# A nanobody at the surface of a Paenibacillus LysM protein

The starting design was a nanobody modelled with its CDR3 loop lying along a strand of its target, a LysM domain-containing protein from Paenibacillus. All structures and binding outcomes here were estimated by computation, and none was measured.

Target sequence: MLGGDLDAYASSDHTPIEYSVEIVNGDTLWSIASKHVHKGQDVREYIYNLKKVNGLKSSILQEGQTLRLP

Starting nanobody: QVQLVESGGGSVQAGGSLRLSCAASGNTSSIRLWGWFRQAPGKEREGVAALRVRRMREYYADSVKGRFTVSLDNAKNTVYLQMNSLKPEDTALYYCAAGKRVITPRHFDEEVYNYWGQGTQVTVSA

Co-folded model of the target and the binder:
Amino acid sequence: MLGGDLDAYASSDHTPIEYSVEIVNGDTLWSIASKHVHKGQDVREYIYNLKKVNGLKSSILQEGQTLRLP
Amino acid sequence: QVQLVESGGGSVQAGGSLRLSCAASGNTSSIRLWGWFRQAPGKEREGVAALRVRRMREYYADSVKGRFTVSLDNAKNTVYLQMNSLKPEDTALYYCAAGKRVITPRHFDEEVYNYWGQGTQVTVSA
């Protein structure tokens, strides 16, 4: 037990609420990104981040797949 | 288009049980999320229970956990809310709702639900 190290660990365990969506037939990365992009953000940048947080190697989506929203 | 009709409401004494039913008709194959909501007089409508169709995952408000159970009978397109150990605080108009998409954790956000029933009254006397 070392008190000094607790300051290094004082960062909260609070994580922001992470939202996810379940893919339905007809969804695309573009359609998902367009609905969820933040005001003022570029949709193509959102798609890049969406692929990154989900580990996507391609743009192919499967019905029932869950995507985490950045 | 989906239509929802609730039934099974009524009056019971505290400690009693009721089972609500929600019969769905129309294009029910498009439904991905079922929800039960309630509105007590003078209060805003609140989510009570939800059922995500894929994998049949259940969600409950803290106030009803352990007492209420949501379930789905696919053959009858009917969603149930089993309410046990009822309390006067459970007195409300109960609504069935259905959504075409799942956005987690927004399962109690009314905005994600596309179809609503007219409600069935549940009254729990002390």
């Amino acid at each position: 037990m070392l008190g000094g190290d607790l300051d290094a660990y004082a960062s909260s365990d609070h994580t922001p609420i992470e939202y996810s969506v379940e893919i339905v037939n007809g969804d695309t990365l573009w359609s998902i990104a367009s609905k969820h992009v933040h005001k003022g953000q570029d949709v193509r940048e959102y798609i890049y981040n969406l692929k990154k947080v989900n580990g996507l190697k391609s743009s192919i989506l499967q019905e029932g797949q869950t995507l985490r929203l950045p | 288009q989906v239509q929802l009709v609730e039934s099974g409401g009524g009056s019971v004494q505290a400690g009693g049980s009721l089972r609500l039913s929600c019969a769905a008709s129309g294009n029910t194959s498009s439904i991905r999320l079922w929800g039960w909501f309630r509105q007590a007089p003078g209060k805003e409508r609140e989510g009570v229970a939800a059922l995500r169709v894929r994998r049949m995952r259940e969600y409950y408000a803290d106030s009803v956990k352990g007492r209420f159970t949501v379930s789905l009978d696919n053959a009858k397109n009917t969603v149930y809310l089993q309410m046990n150990s009822l309390k006067p605080e459970d007195t409300a108009l109960y609504y069935c709702a259905a959504g075409k998409r799942v956005i987690t954790p927004r399962h109690f956000d009314e905005e994600v639900y596309n179809y609503w029933g007219q409600g069935t009254q549940v009254t729990v006397s002390a």

Numbering runs sequentially along each chain, without an antibody scheme. In CDR3, Val102 and Thr104 made backbone-to-backbone hydrogen bonds with target Glu22 and Ser20. Binder Ile103 rested on target Val21, Pro105 on target Ile17 and Tyr19, and Arg106 on that same tyrosine. Binder Arg101 formed a salt bridge with target Asp27.

From CDR1, Arg32 paired with target Glu63. From CDR2, Arg52 reached target Glu22 and Thr66, while Arg54 lay against target Glu22 and Gly64. Each step edited the parent sequence, meaning the best design up to that point.

## CDR3 and the flanking arginines

Step 1. In the Arg101Lys + Thr104Ala + Arg106Lys variant, the predicted interaction with the target was greatly weakened. No reliable pose emerged, so the new contacts were unknown. Binder Arg101 had engaged both target Asp27 and the backbone of target Glu22. Lysine keeps the charge but lacks arginine's broad hydrogen-bonding head, which may have mattered, although any of the three edits could have contributed.

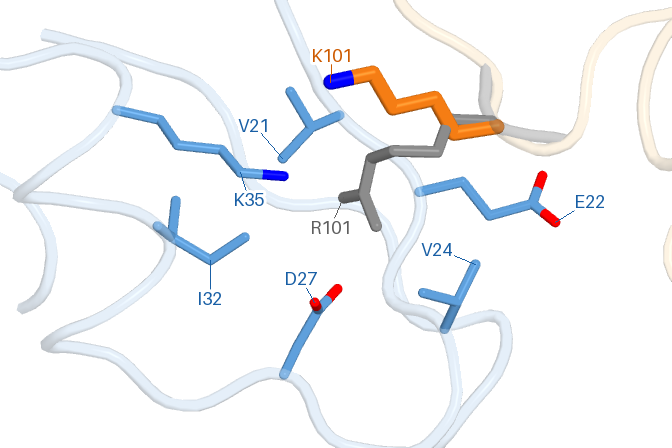
Arg101Lys laid onto the parent's pose near target Glu22, Asp27 and Lys35, with the old side chain gray, the new one orange and target residues blue. In every panel, a dashed line is a polar contact in that particular model; the text counts only contacts that most of the models share.

Step 2. Arg32Ala + Ile103Leu was likely a large setback for binding. Alanine could not replace binder Arg32's salt bridge to target Glu63, and leucine's different branching may have fitted target Val21 poorly. The variant could not be placed with confidence, and the two effects could not be separated.

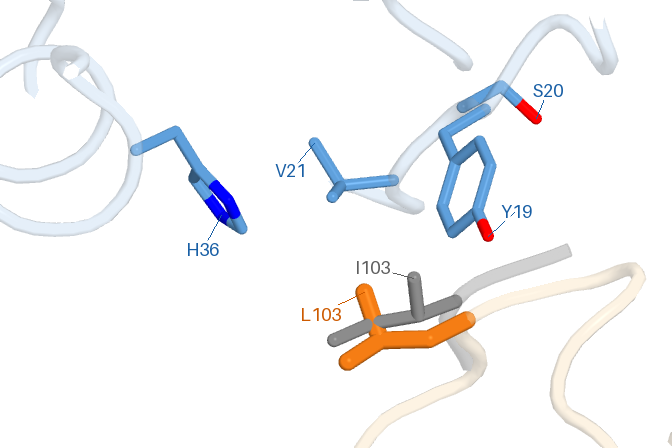
Ile103Leu laid onto the parent's pose beside target Tyr19, Val21 and His36.

Step 3. With Lys100Leu, the binder was expected to bind less tightly. Binder Lys100 had only grazed target Val24, and the leucine variant had no dependable pose. So faint a contact did not explain the loss.

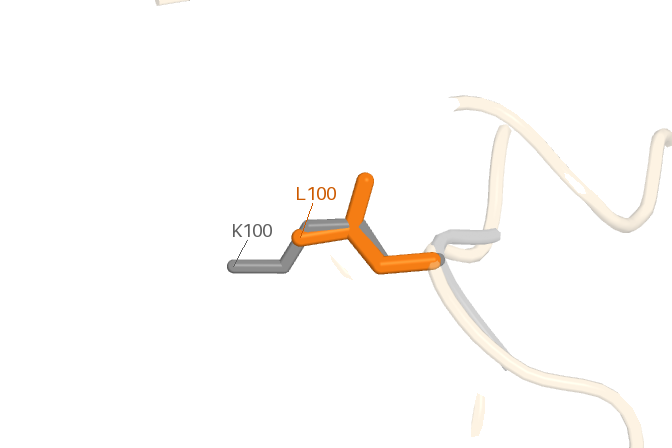
Lys100Leu, with no target residue near enough to be drawn.

Step 4. In the Arg54His + Thr104Ile variant, the modelled interaction was weakened. Its position on the target was uncertain. The shorter histidine may have failed to cover target Glu22 and Gly64, or a larger, nonpolar side chain may have sat badly where the binder's backbone met target Ser20.

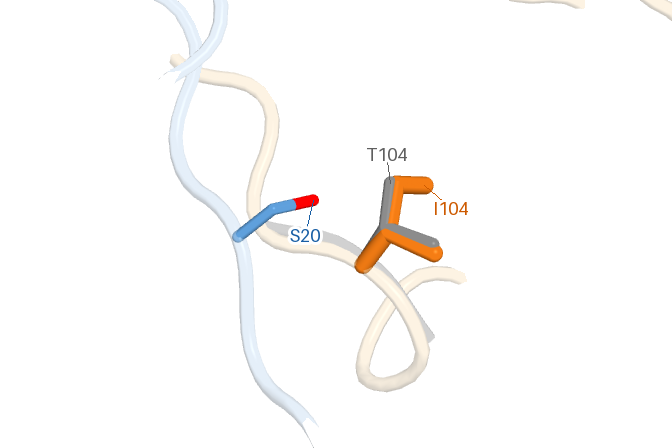
Thr104Ile beside target Ser20.

Step 5. Lys100Phe + Arg101Ala + Val102Ile was predicted to be a major setback. These edits rewrote three consecutive residues near target Glu22 and Val24, and left no trustworthy pose. Losing the salt bridge to target Asp27 was a plausible cause, though added bulk on either side could also have hurt.

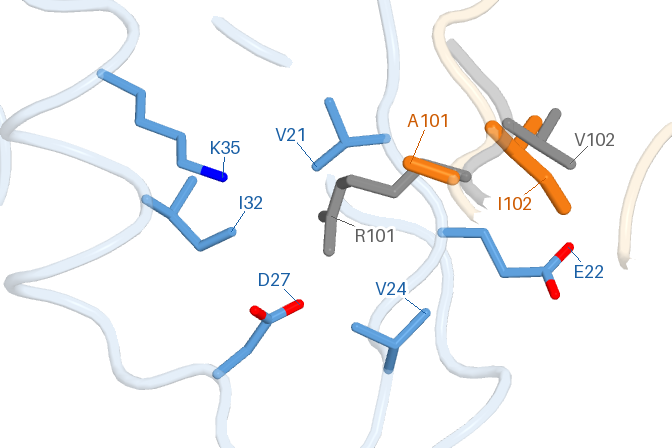
Arg101Ala + Val102Ile laid onto the parent's pose near target Glu22, Val24 and Asp27.

## Where CDR2 and CDR3 meet the target strand

Step 6. With Arg52Ser + Thr104Ser, the binder was expected to bind far less tightly. Binder Arg52 had made a salt bridge to target Glu22 and a hydrogen bond to target Thr66, while Thr104 had bonded through its backbone. Both side chains became smaller, but with no clear pose the cause remained open. The starting design was still the parent sequence.

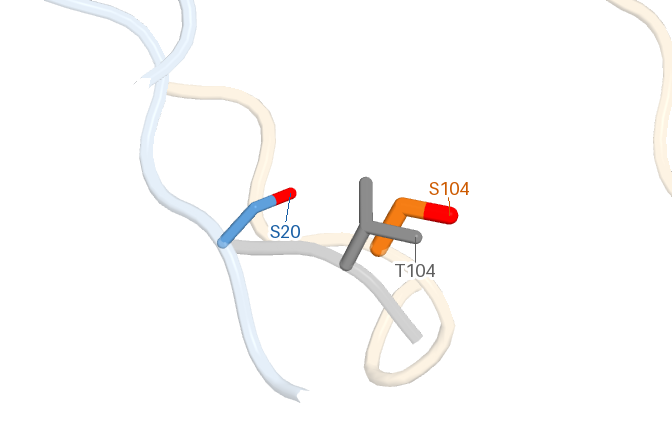
Thr104Ser laid onto the parent's pose beside target Ser20.

Step 7. In the Arg55Lys + Thr104Ser variant, the computed interaction was strengthened. Neither arginine nor lysine at binder position 55 held a lasting target contact, and Ser104 kept the backbone bond to target Ser20, so the contacts did not account for the gain. Serine was evidently acceptable at 104, which pointed to Arg52Ser, or its pairing with Thr104Ser, as the trouble in step 6. Arg55Lys and Thr104Ser both entered the parent sequence.

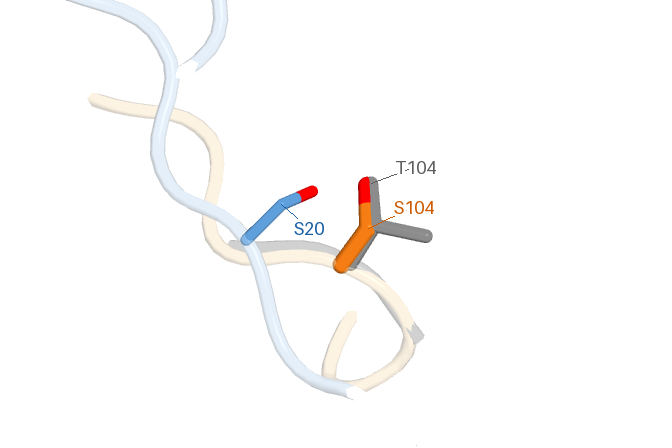
Thr104Ser next to target Ser20.

Step 8. Arg52Lys was likely a wash for binding. Lysine made no stable target contact, and the salt bridges that binder Arg52 and Arg54 had both made to target Glu22 in the parent disappeared. Those charge pairs seemed to add little, perhaps because water competes well for charged groups. The edit was not kept.

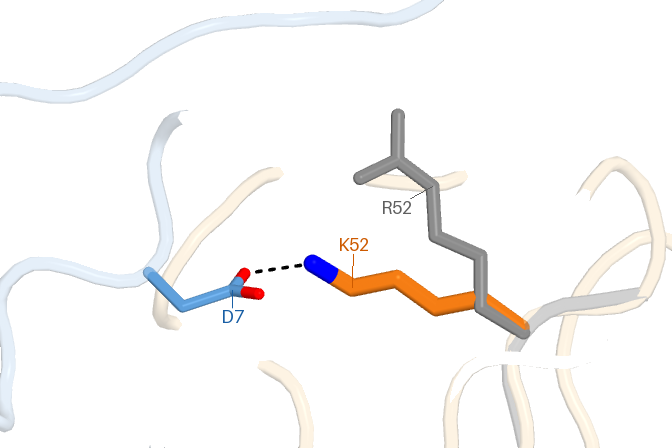
Arg52Lys with target Asp7, the old binder laid onto the new pose.

Step 9. With Val102Arg + Pro105Met, the binder was expected to bind much less tightly. Compact valine had lain against target Glu22, and proline's rigid ring against target Ile17 and Tyr19. The variant found no convincing placement, possibly because two long, flexible side chains disturbed this close fit.

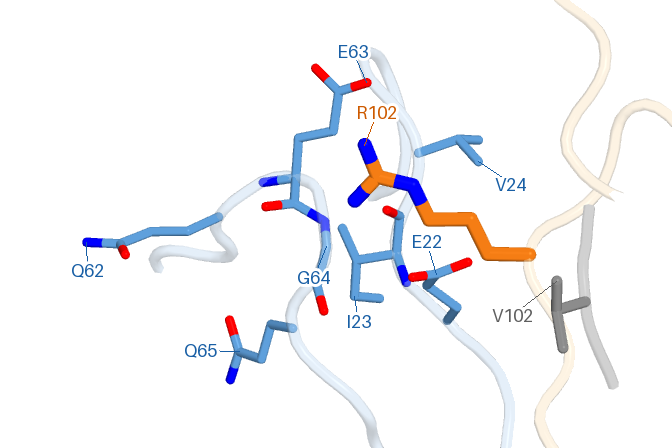
Val102Arg laid onto the parent's pose among target Glu22, Val24, Glu63 and Gly64.

Step 10. In the Arg52Lys + Arg101Glu + Val102Ile variant, the predicted interaction was sharply weakened. Its pose was unresolved, but Arg52Lys had been neutral alone, so suspicion fell on the CDR3 edits. Glutamate might have suited nearby target Lys35, yet it would also have turned the attraction to target Asp27 into repulsion.

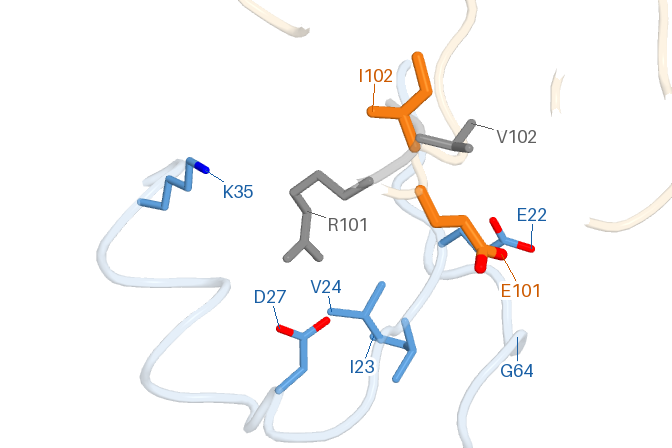
Arg101Glu + Val102Ile laid onto the parent's pose near target Glu22, Asp27 and Lys35.

## Around target Tyr19 and Glu22

Step 11. Pro105Ile was predicted to be a large setback. The proline had nestled against target Ile17 and Tyr19, whereas the isoleucine variant had no reliable pose. This lone edit suggested that being hydrophobic was not enough: the ring's shape, or its restraint on the backbone, probably mattered.

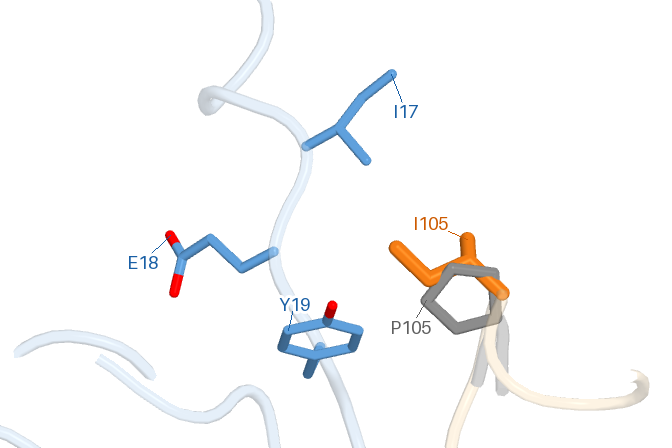
Pro105Ile beside target Ile17, Glu18 and Tyr19.

Step 12. With Arg52Thr, the binder was expected to bind more tightly. Threonine made no persistent target contact, and binder positions 52 and 54 both lost their salt bridges to target Glu22. Lysine had shed the same bridges without a gain, so their loss was no explanation. Threonine's branched shape may have supported the loop in a way that lysine and serine did not. The edit was carried forward.

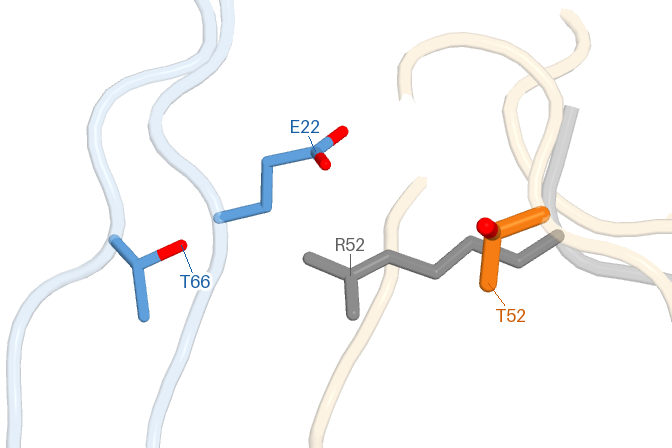
Arg52Thr with target Glu22 and Thr66.

Step 13. In the Lys100Leu + Arg106Leu + Glu111Thr variant, the modelled interaction was strengthened. Binder Leu106 lay on target Tyr19 as arginine had, and a nonpolar side chain may have suited that aromatic ring. Binder position 100 still only brushed target Val24, and position 111 had no regular contact before or after. No single edit could claim the gain, and Lys100Leu had been unfavorable alone in an earlier parent. All three joined the parent sequence.

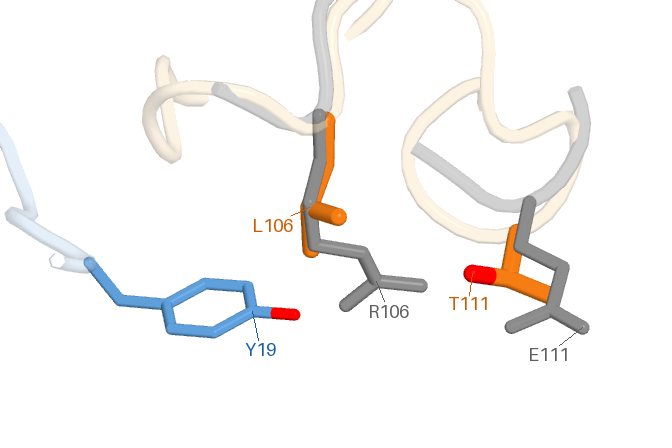
Arg106Leu + Glu111Thr with target Tyr19.

## The backbone pairing and its acidic neighbors

Step 14. Val102Ile + Ser104Gly was likely a severe setback for binding. These two binder positions had paired their backbones with target Glu22 and Ser20, and the variant could not be placed reliably. Glycine may have loosened the loop, or isoleucine may have crowded it. Val102Ile had now appeared in three large predicted losses, though never alone.

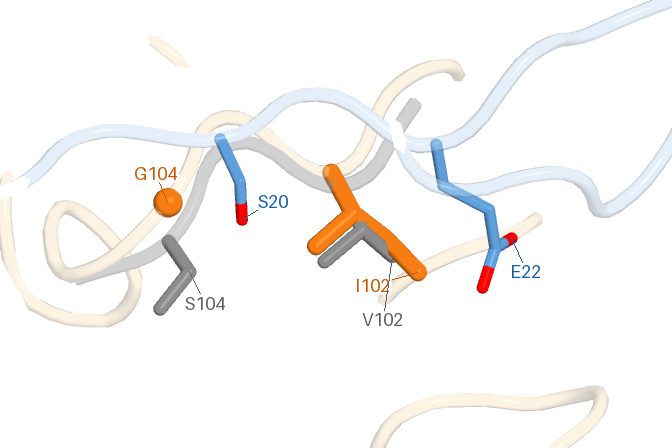
Val102Ile + Ser104Gly laid onto the parent's pose beside target Ser20 and Glu22.

Step 15. With Thr52Asn + Arg57Lys, the binder was expected to bind about as tightly as before. Unlike threonine, binder Asn52 hydrogen-bonded to target Glu22. Binder Lys55 gained a salt bridge to that glutamate, while Arg54 stopped resting against it, and position 57 remained without a consistent contact. The extra polar bonds brought no net predicted benefit, and the parent sequence stayed.

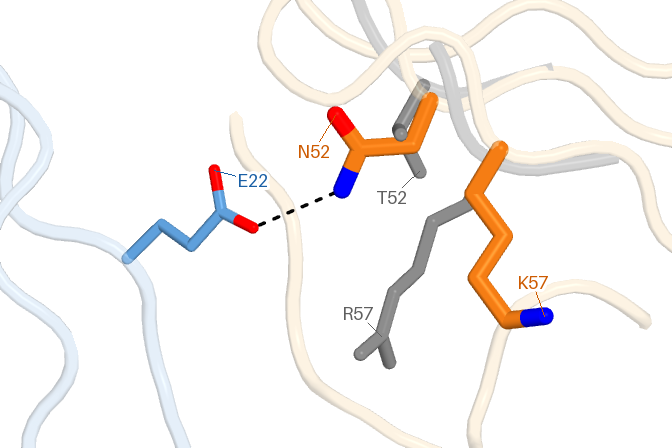
Thr52Asn + Arg57Lys with target Glu22.

Step 16. In the Arg32Ile + Arg101Ala + Leu106Val variant, the computed interaction was greatly weakened. The edits removed the charged partners of target Glu63 and Asp27 and shortened the side chain on target Tyr19. No credible pose remained. The lost arginines were plausible causes, but neither was tested alone.

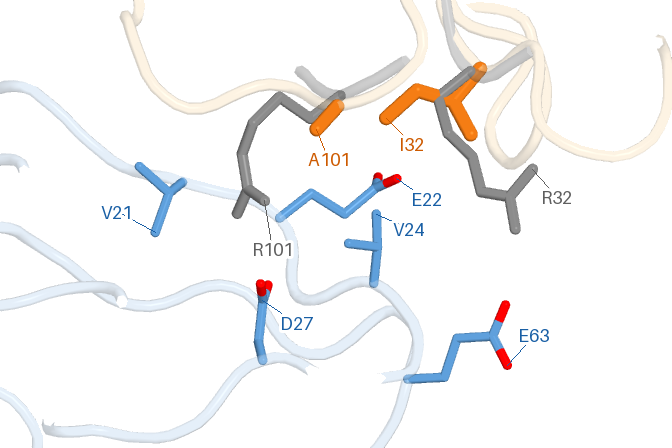
Arg32Ile + Arg101Ala laid onto the parent's pose near target Glu22, Asp27 and Glu63.

## The whole interface

The best design came from step 13 and carried Arg52Thr + Arg55Lys + Lys100Leu + Thr104Ser + Arg106Leu + Glu111Thr. It was predicted to bind far better than the start, with moderate confidence in its modelled interface.

Final nanobody: QVQLVESGGGSVQAGGSLRLSCAASGNTSSIRLWGWFRQAPGKEREGVAALTVRKMREYYADSVKGRFTVSLDNAKNTVYLQMNSLKPEDTALYYCAAGLRVISPLHFDETVYNYWGQGTQVTVSA

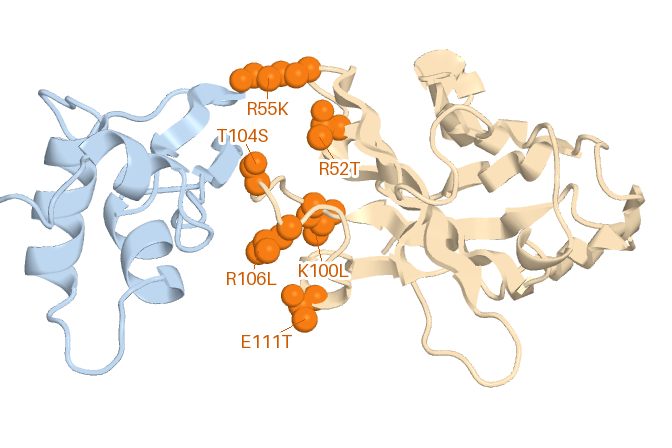
The final complex, with the target pale blue, the binder pale orange and side chains that differ from the start as orange spheres.

The predictions favored a CDR3 whose residues 101 to 106 followed the target strand. That meant arginine at 101 for target Asp27, valine at 102 and a small serine at 104 for the backbone pairing, isoleucine at 103 on target Val21, and proline at 105 with leucine at 106 on target Tyr19. Only the proline's importance was isolated by a single edit; the other preferences were inferred from combinations.

Outside CDR3, the favored design paired binder Arg32 and Arg54 with target Glu63 and hydrogen-bonded Lys55 to target Thr66. At binder position 52, neutral threonine was preferred to arginine or lysine, and extra polar bonds to the side chain of target Glu22 earned no evident reward.

The predictions argued against replacing binder Pro105, and against combinations that removed Arg32 or Arg101, enlarged Val102, put serine at 52, or took the hydroxyl away from position 104.